The target is the DNA-binding domain protein of the methylated-DNA-[protein]-cysteine S-methyltransferase family from Terasakiispira papahanaumokuakeensis: MSPGLARLVEVLALLPPGRLMTYGELARQAALGSPRMSARLLGQLPDRERLPWWRIVNAQRRISEHGAQDEQHQRLAEEGLLPDTRGRYPISAFWP

The starting binder is a nanobody (VHH): QVQLQESGGGLVQAGGSLRLSCTASGRTDSINVMGWFRQAPGKDREFVAAIGWRTGLTDNAGSVKGRFTISRDNAKNTVYLQMNSLKPEDTAVYYCAALVVSSGDDDGIKWYWGQGTQVTVSS

A model of the two together, with the target as the first chain:
């Protein structure tokens, strides 16, 4: 596991149910160079069933189109998180 | 293979403070997160606090937020739980835990546990 992926895994392991983070904030917390790096490393996660990739949304507080957006929406709904009519998740859910 | 040794438990009056320590040994370079859980008699084990081994990012359970602080000393492979403003309901056995996330052939999450240390808060 690369050092960057290991740091990203640590951040995800601490991100609680019902809370969200942007790709940019994930990059900042994991000391990655960019939001694009967070997105790339999310695609390399071990244990995608338990590590909460679905709690990461874009800077507009929306789910990005990445091929698993329906699953992401469903997992967030199971945690009590629903978007508004514009697809935006509530600011109050963002962590830390 | 990670082994965890807790210390610092004991009896303390309500309002008092106590610091728990946990030293990791073995394959410590594989650790992703260290943390503390607790179990009161007749209750399920519950999360208390955790810290990212490399990042230093922390998370605390709501019931201890503002009162407990988790920290680490990389050079000693040790995590600490500073417990302030203790209440009788904090009485429990406190377990140190280490989380290892594996990749490759053995993908998965594995938890390692200490033996526990008793914390008793008297009124």
């Amino acid at each position: 596991m690369s050092p960057g992926l290991a740091r990203l895994v640590e951040v995800l392991a601490l991100l609680p149910p019902g809370r969200l983070m942007t790709y940019g904030e994930l990059a900042r917390q994991a000391a990655l160079g960019s939001p694009r790096m967070s997105a790339r490393l999310l695609g390399q996660l071990p244990d995608r069933e338990r590590l909460p990739w679905w709690r990461i949304v874009n800077a507009q507080r929306r789910i990005s189109e990445h091929g698993a957006q329906d699953e992401q929406h469903q997992r967030l709904a199971e945690e009590g998180l629903l978007p508004d009519t514009r697809g935006r998740y509530p600011i109050s859910a963002f962590w830390p | 293979q990670v082994q965890l040794q807790e210390s610092g438990g004991g009896l303390v009056q309500a309002g008092g403070s106590l610091r728990l320590s946990c030293t990791a040994s073995g394959r410590t370079d594989s650790i992703n997160v260290m943390g503390w859980f607790r179990q009161a008699p007749g209750k399920d084990r519950e999360f208390v606090a955790a810290i990212g081994w490399r990042t230093g990012l922390t998370d605390n359970a709501g019931s201890v937020k503002g009162r407990f602080t988790i920290s680490r000393d990389n050079a000693k492979n040790t995590v600490y739980l500073q417990m302030n403003s203790l209440k009788p309901e904090d009485t429990a056995v406190y377990y140190c835990a280490a989380l290892v996330v594996s990749s490759g052939d053995d993908d998965g999450i594995k938890w390692y546990w200490g033996q526990g240390t008793q914390v008793t808060v008297s009124s």

Residues are numbered sequentially along each chain, not by an antibody scheme. The site has two parts. The nanobody's CDR2 lies against a target helix, where W53, R54 and T55 hydrogen-bond to the target's E10 and R54 also forms a salt bridge with it. Nearby, the binder's L57 and D59 meet a hydrophobic patch made of the target's V11, L14 and W95. CDR3 reaches the target's V9 and a loop carrying P46, D47, R50 and L51.

All structures and outcomes here are computational predictions, computed rather than measured in an experiment. Each candidate makes one or more swaps in the binder and is compared with the reference, the best design up to that point.

The first candidate, V33K, is strongly disfavored by the calculation. V33, in CDR1, only grazes the target's E10, A13 and L14. Lysine might seem a natural partner for E10, but the variant has no reliable bound pose. A long, charged side chain probably cannot fit so close to the helix.

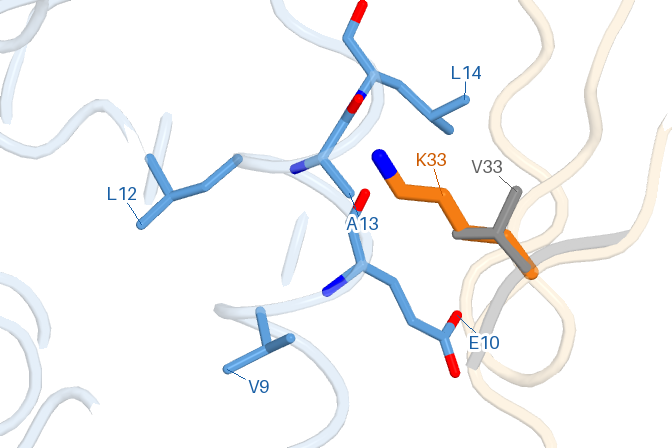
V33K laid onto the reference pose near the target's E10, A13 and L14, with the old side chain gray, the new one orange and target residues blue. Here and below, any dashes link polar atoms that lie close in one sampled model; the text counts only contacts that most of the models share.

With L57G+D59E+G108A, computed binding goes down sharply and no dependable pose emerges. In the reference, L57 covers the target's V11, L14 and W95, D59 rests on W95, and G108 in CDR3 brushes D47. Glycine removes the leucine's hydrophobic surface, a plausible cause, though the three swaps cannot be judged separately here.

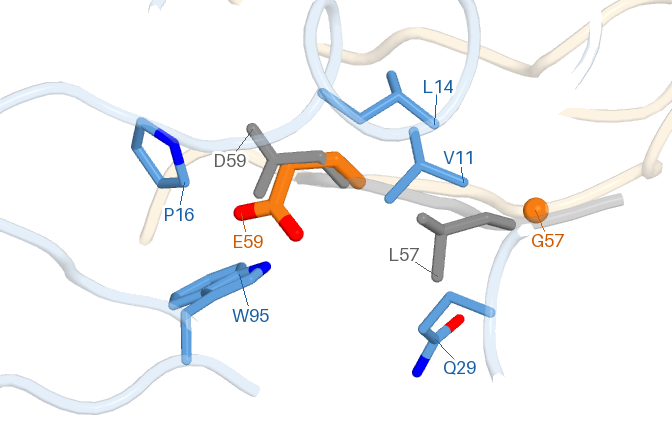
L57G and D59E beside the target's V11, L14 and W95.

L57S alone is predicted to be highly deleterious, again leaving the complex uncertain. Serine is short and polar, a poor cover for the target's V11, L14 and W95. This suggests that position 57 needs a nonpolar side chain.

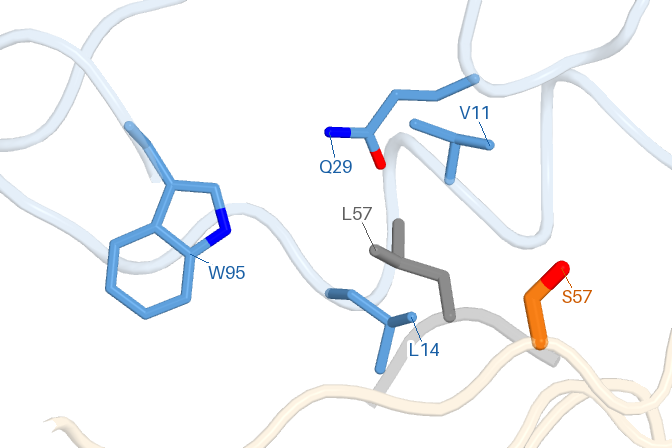
L57S with the target's V11, L14, Q29 and W95.

For D59Y, computed binding also falls steeply. The aspartate lies against the target's W95, and an aromatic ring could in principle stack there, yet the calculation cannot place the variant with confidence. There may be too little room for tyrosine.

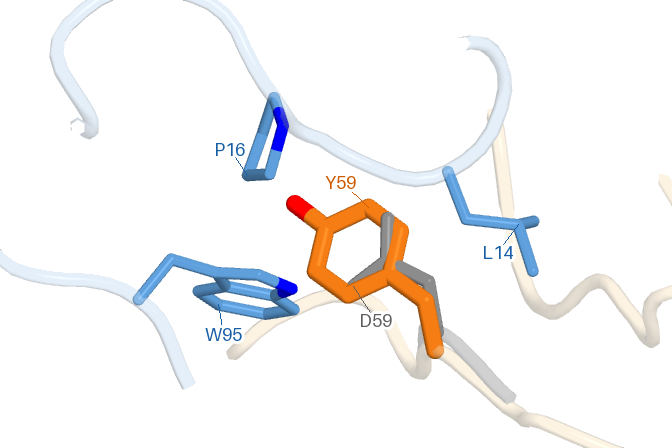
D59Y near the target's L14, P16 and W95.

W111D is favored by the calculation. The CDR3 tryptophan has no consistent contact with the target, whereas the aspartate forms a salt bridge with the target's R50. Elsewhere, the binder's V101 gains contact with M1, and I109 loses its backbone hydrogen bond to D47. The likely benefit is that an idle side chain now offers a complementary charge to the arginine. This candidate becomes the reference.

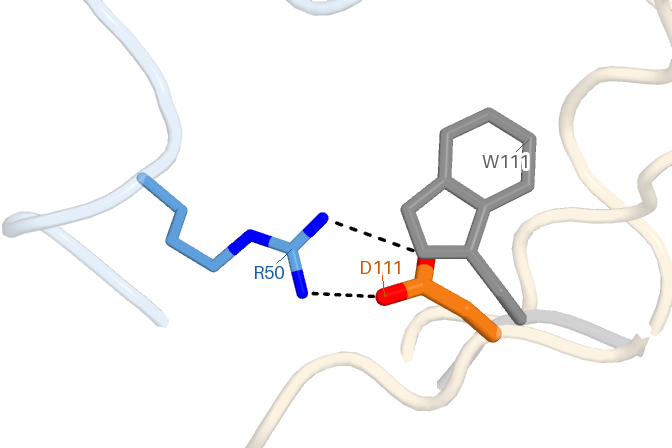
W111D and the target's R50.

G52K is predicted to be severely deleterious. G52, in CDR2, sits just against the target's E10 and L14, directly before the three binder residues that hold E10. With lysine, no trustworthy pose is found. Glycine probably lets the loop approach the helix more closely than a long side chain would allow.

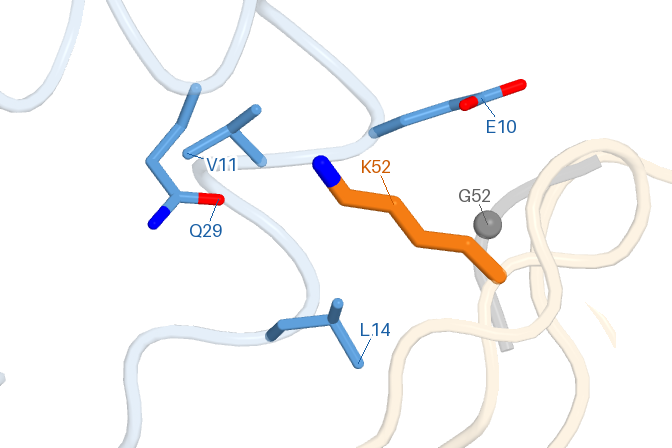
G52K among the target's E10, V11, L14 and Q29.

Computed binding goes up with L57V+S102T+I109T. V57 keeps the leucine's contacts with the target's L14 and W95 and trades V11 for Q29, so the patch still has a nonpolar partner. Binder position 102 only skims P46, as serine or threonine. At 109, isoleucine lies against D47, R50 and L51, while threonine gives up L51, stays on R50 and hydrogen-bonds to D47. The binder's S103 also settles onto P46. A hydroxyl plausibly suits this charged loop, but no single swap can be credited. All three join W111D in the reference.

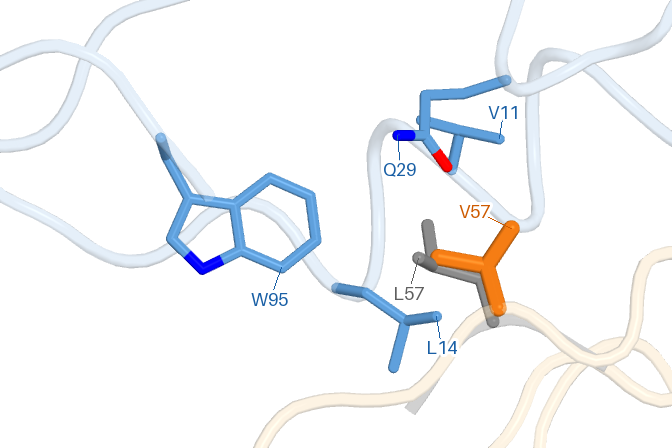
L57V with the target's V11, L14, Q29 and W95.

The calculation heavily disfavors G52L+R54K+V101D and gives it no reliable pose. Leucine adds bulk at the close approach of G52. Lysine keeps the charge of R54, which touches the target's A6 and pairs with E10, but lacks its broad hydrogen-bonding group. Aspartate puts a charge where V101 nestles among the target's nonpolar M1, V9, P46 and L51. Any of these could be responsible.

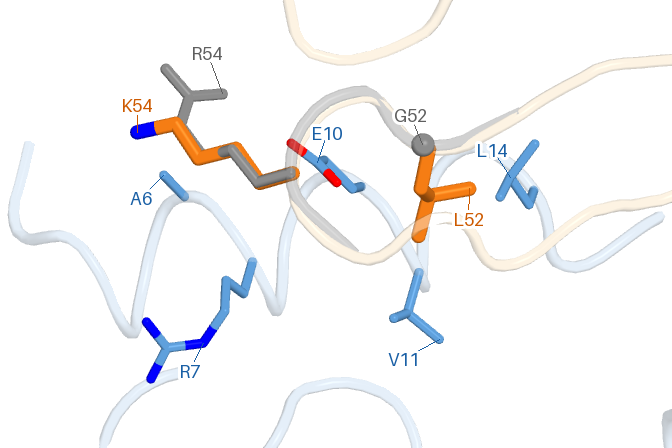
G52L and R54K laid onto the reference pose by the target's A6, R7, E10 and L14.

G52D+S103R+D107L brings a large drop in computed binding, with the binding mode unresolved. Aspartate at 52 would add both volume and a negative charge next to the target's E10, and the other two swaps change CDR3 residues that rest on the target's P46. The effects are entangled, although the result fits the idea that position 52 has no spare room.

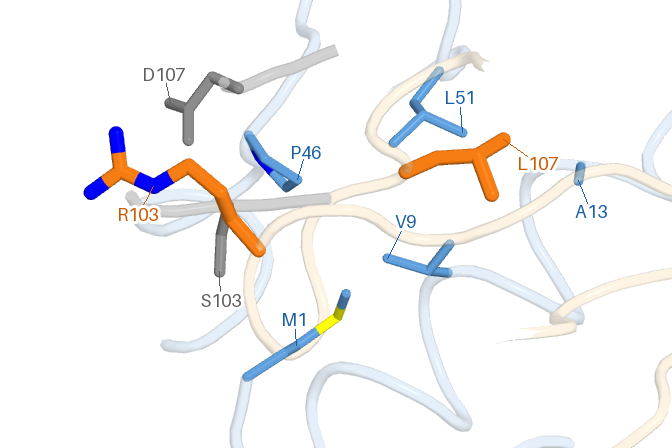
S103R and D107L laid onto the reference pose near the target's M1, V9, P46 and L51.

S103V is predicted to be neutral. Valine keeps the serine's contact with the target's P46 and adds one with M1, while the binder's V57 loses touch with W95. The extra nonpolar contact brings no net gain, and the reference keeps serine.

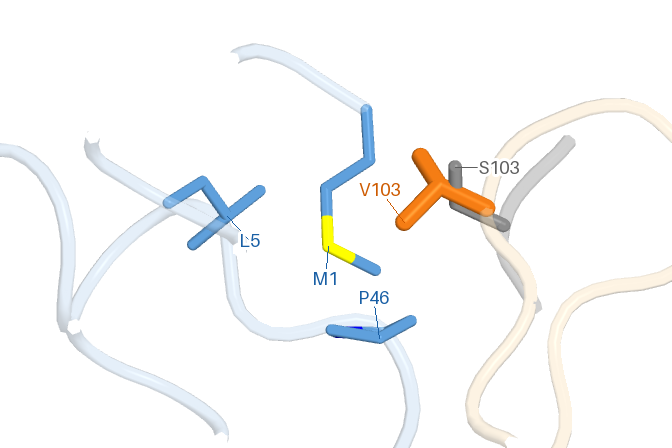
S103V with the target's M1, L5 and P46.

D107E leaves computed binding essentially unchanged. The longer acid still lies on the target's P46 and now reaches the backbone of D47 with a hydrogen bond. Such a bond may do little more than replace one to water. The swap is not kept.

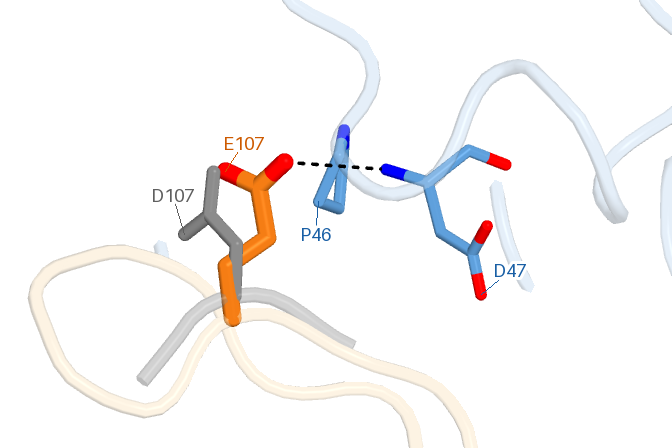
D107E beside the target's P46 and D47.

The calculation is likewise indifferent to S103L. Like valine, leucine touches the target's M1 and P46, but the binder's V57 comes off W95 and D107 comes off P46. Added hydrophobic bulk here seems to redistribute contacts without improving the fit, so serine stays.

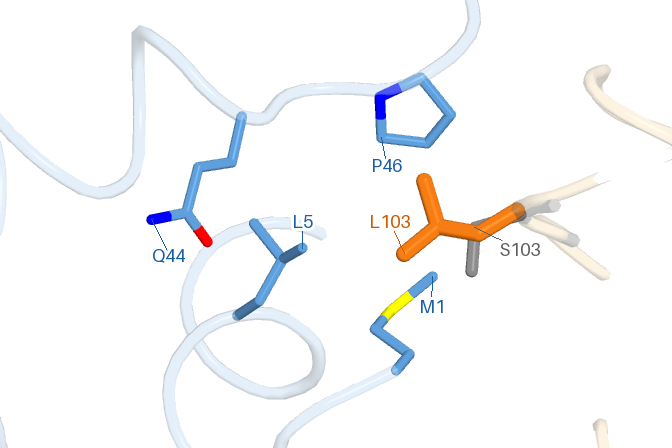
S103L with the target's M1, L5, Q44 and P46.

L99T is strongly disfavored by the calculation. L99, in CDR3, has only glancing contact with the target's A13 and R50, and threonine retains just the one with R50. The losses spread further: the binder's V33 leaves E10, which it now rests on in the reference, V57 leaves W95, and V101 leaves M1. The leucine may therefore support the shape of the binding loops.

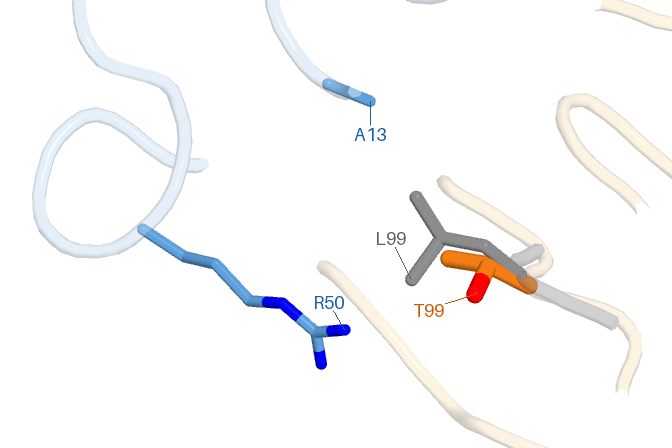
L99T near the target's A13 and R50.

L99H also lowers computed binding greatly, this time without a credible pose. Histidine has comparable bulk but is flat and polar. Together with the threonine result, this suggests that the position needs leucine's shape and nonpolar character, however lightly it touches the target's A13 and R50.

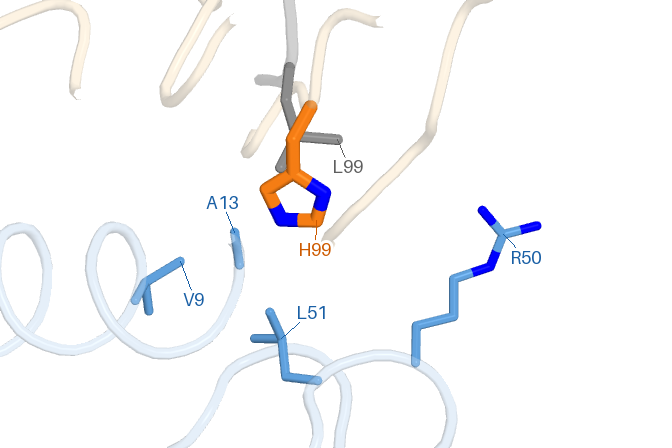
L99H with the target's V9, A13, R50 and L51.

V33Y is predicted to be very deleterious, and its placement is uncertain. It replaces the compact valine lying against the target's E10 with a large ring. Lysine and tyrosine differ chemically but both extend well beyond valine, so crowding is the simplest explanation for both.

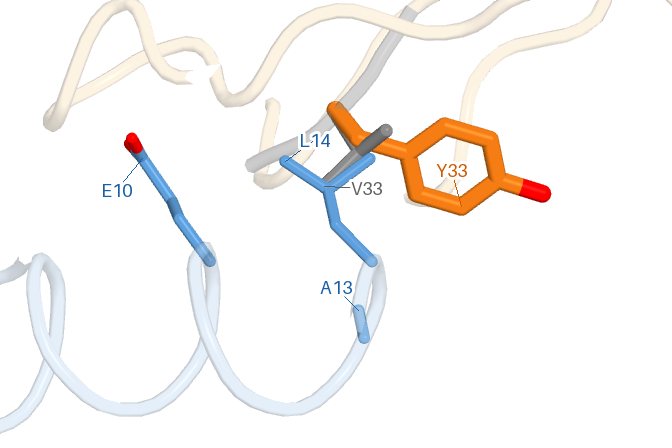
V33Y laid onto the reference pose by the target's E10, A13 and L14.

D59S is predicted to be beneficial. Where aspartate only rests on the target's W95, serine touches both W95 and L14 and hydrogen-bonds to the L14 backbone, although the binder's V57 loses its W95 contact. A small, neutral hydroxyl can plausibly reach that backbone without holding a charge against a hydrophobic patch, or crowding it as tyrosine might. The swap enters the reference.

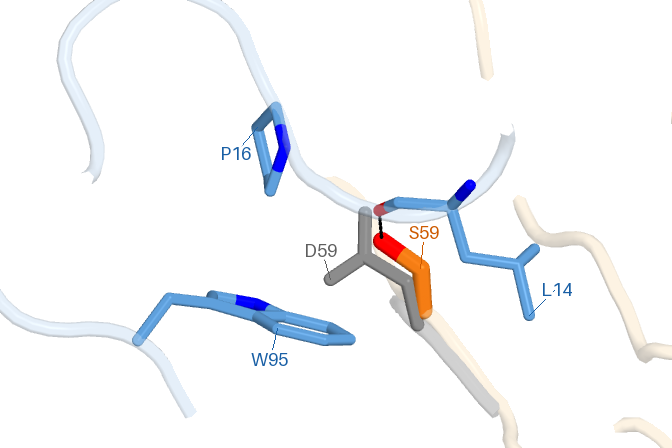
D59S with the target's L14, P16 and W95.

With D107P, computed binding holds about level. Proline lies on the target's P46 as aspartate does. The binder's S103 gains a hydrogen bond to the M1 backbone, and T109 gains packing against D47 and a hydrogen bond to R50. These additions yield no clear advantage, so aspartate stays, though its charge appears dispensable.

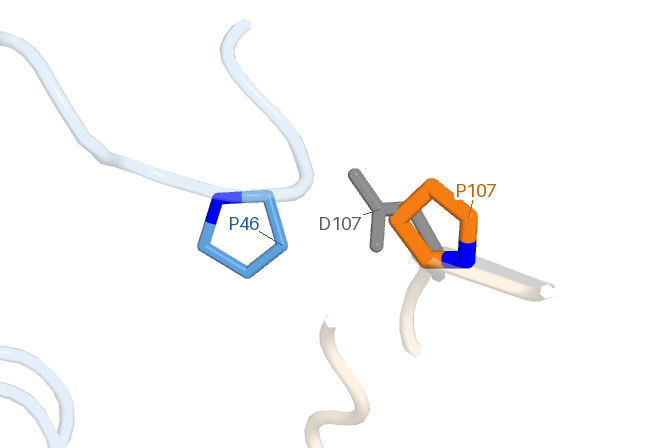
D107P against the target's P46.

T58F is neither favored nor disfavored. Both side chains at this CDR2 position barely reach the target's L14 and W95, and the only gain is a contact between the binder's V57 and the target's Q29. The ring probably points away from the patch, and it is not adopted.

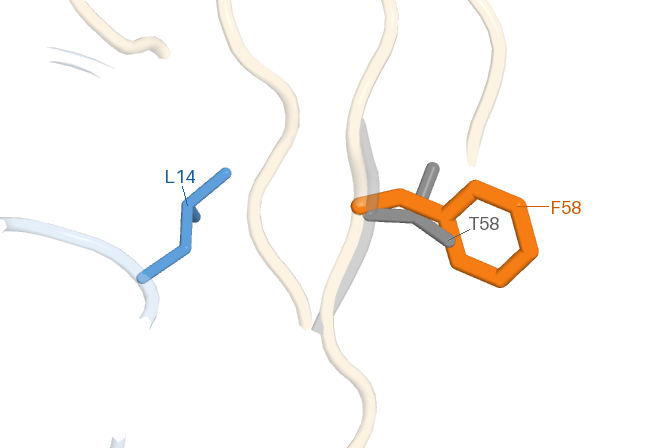
T58F and the target's L14.

G108R is predicted to be neutral. Glycine skims the target's P46 and D47, while arginine only brushes D47 and forms no salt bridge. An opposite charge nearby is apparently not enough without the geometry to pair, and the reference is unchanged.

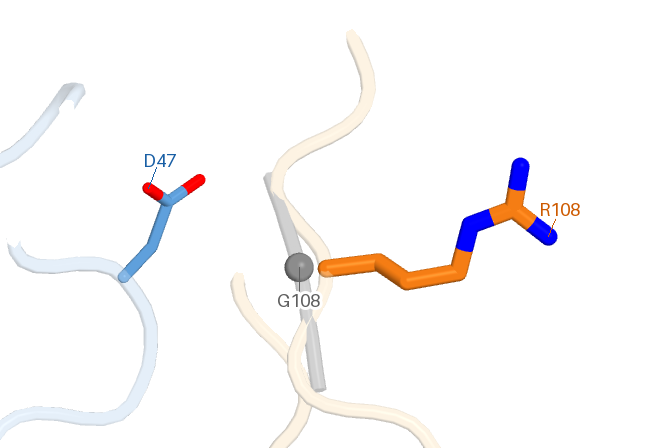
G108R near the target's D47.

The best design is thus L57V+D59S+S102T+I109T+W111D. Its computed binding is far better than that of the starting nanobody, and its interface is predicted with confidence: QVQLQESGGGLVQAGGSLRLSCTASGRTDSINVMGWFRQAPGKDREFVAAIGWRTGVTSNAGSVKGRFTISRDNAKNTVYLQMNSLKPEDTAVYYCAALVVTSGDDDGTKDYWGQGTQVTVSS

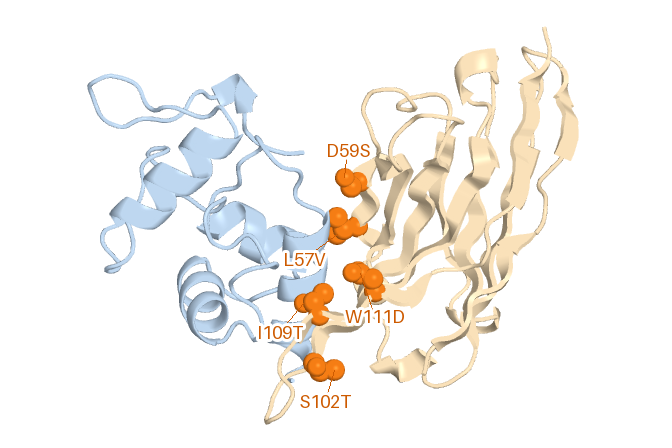
The final complex, with the target pale blue, the binder pale orange and the side chains that differ from the start as orange spheres.

Against this target, the predictions favor a binder that surrounds E10 with hydrogen bonds from W53, R54 and T55 and a salt bridge from R54. Beside these, they favor glycine at 52 and a compact valine at 33. On the target's L14 and W95 patch, the preferred pairing is a nonpolar side chain at 57 and a small hydroxyl at 59 that reaches the L14 backbone.

In CDR3, the favored design keeps leucine at 99 and a nonpolar V101 among the target's M1, V9, P46 and L51. It meets the charged loop with an acid at 111 for R50 and a threonine at 109 for D47, the latter tested only in combination. Binder positions 58, 103, 107 and 108 accept the single swaps tried without predicted gain. The changes to avoid, by these calculations, are large side chains at 33, 52 and 59, serine at 57, and polar replacements for L99.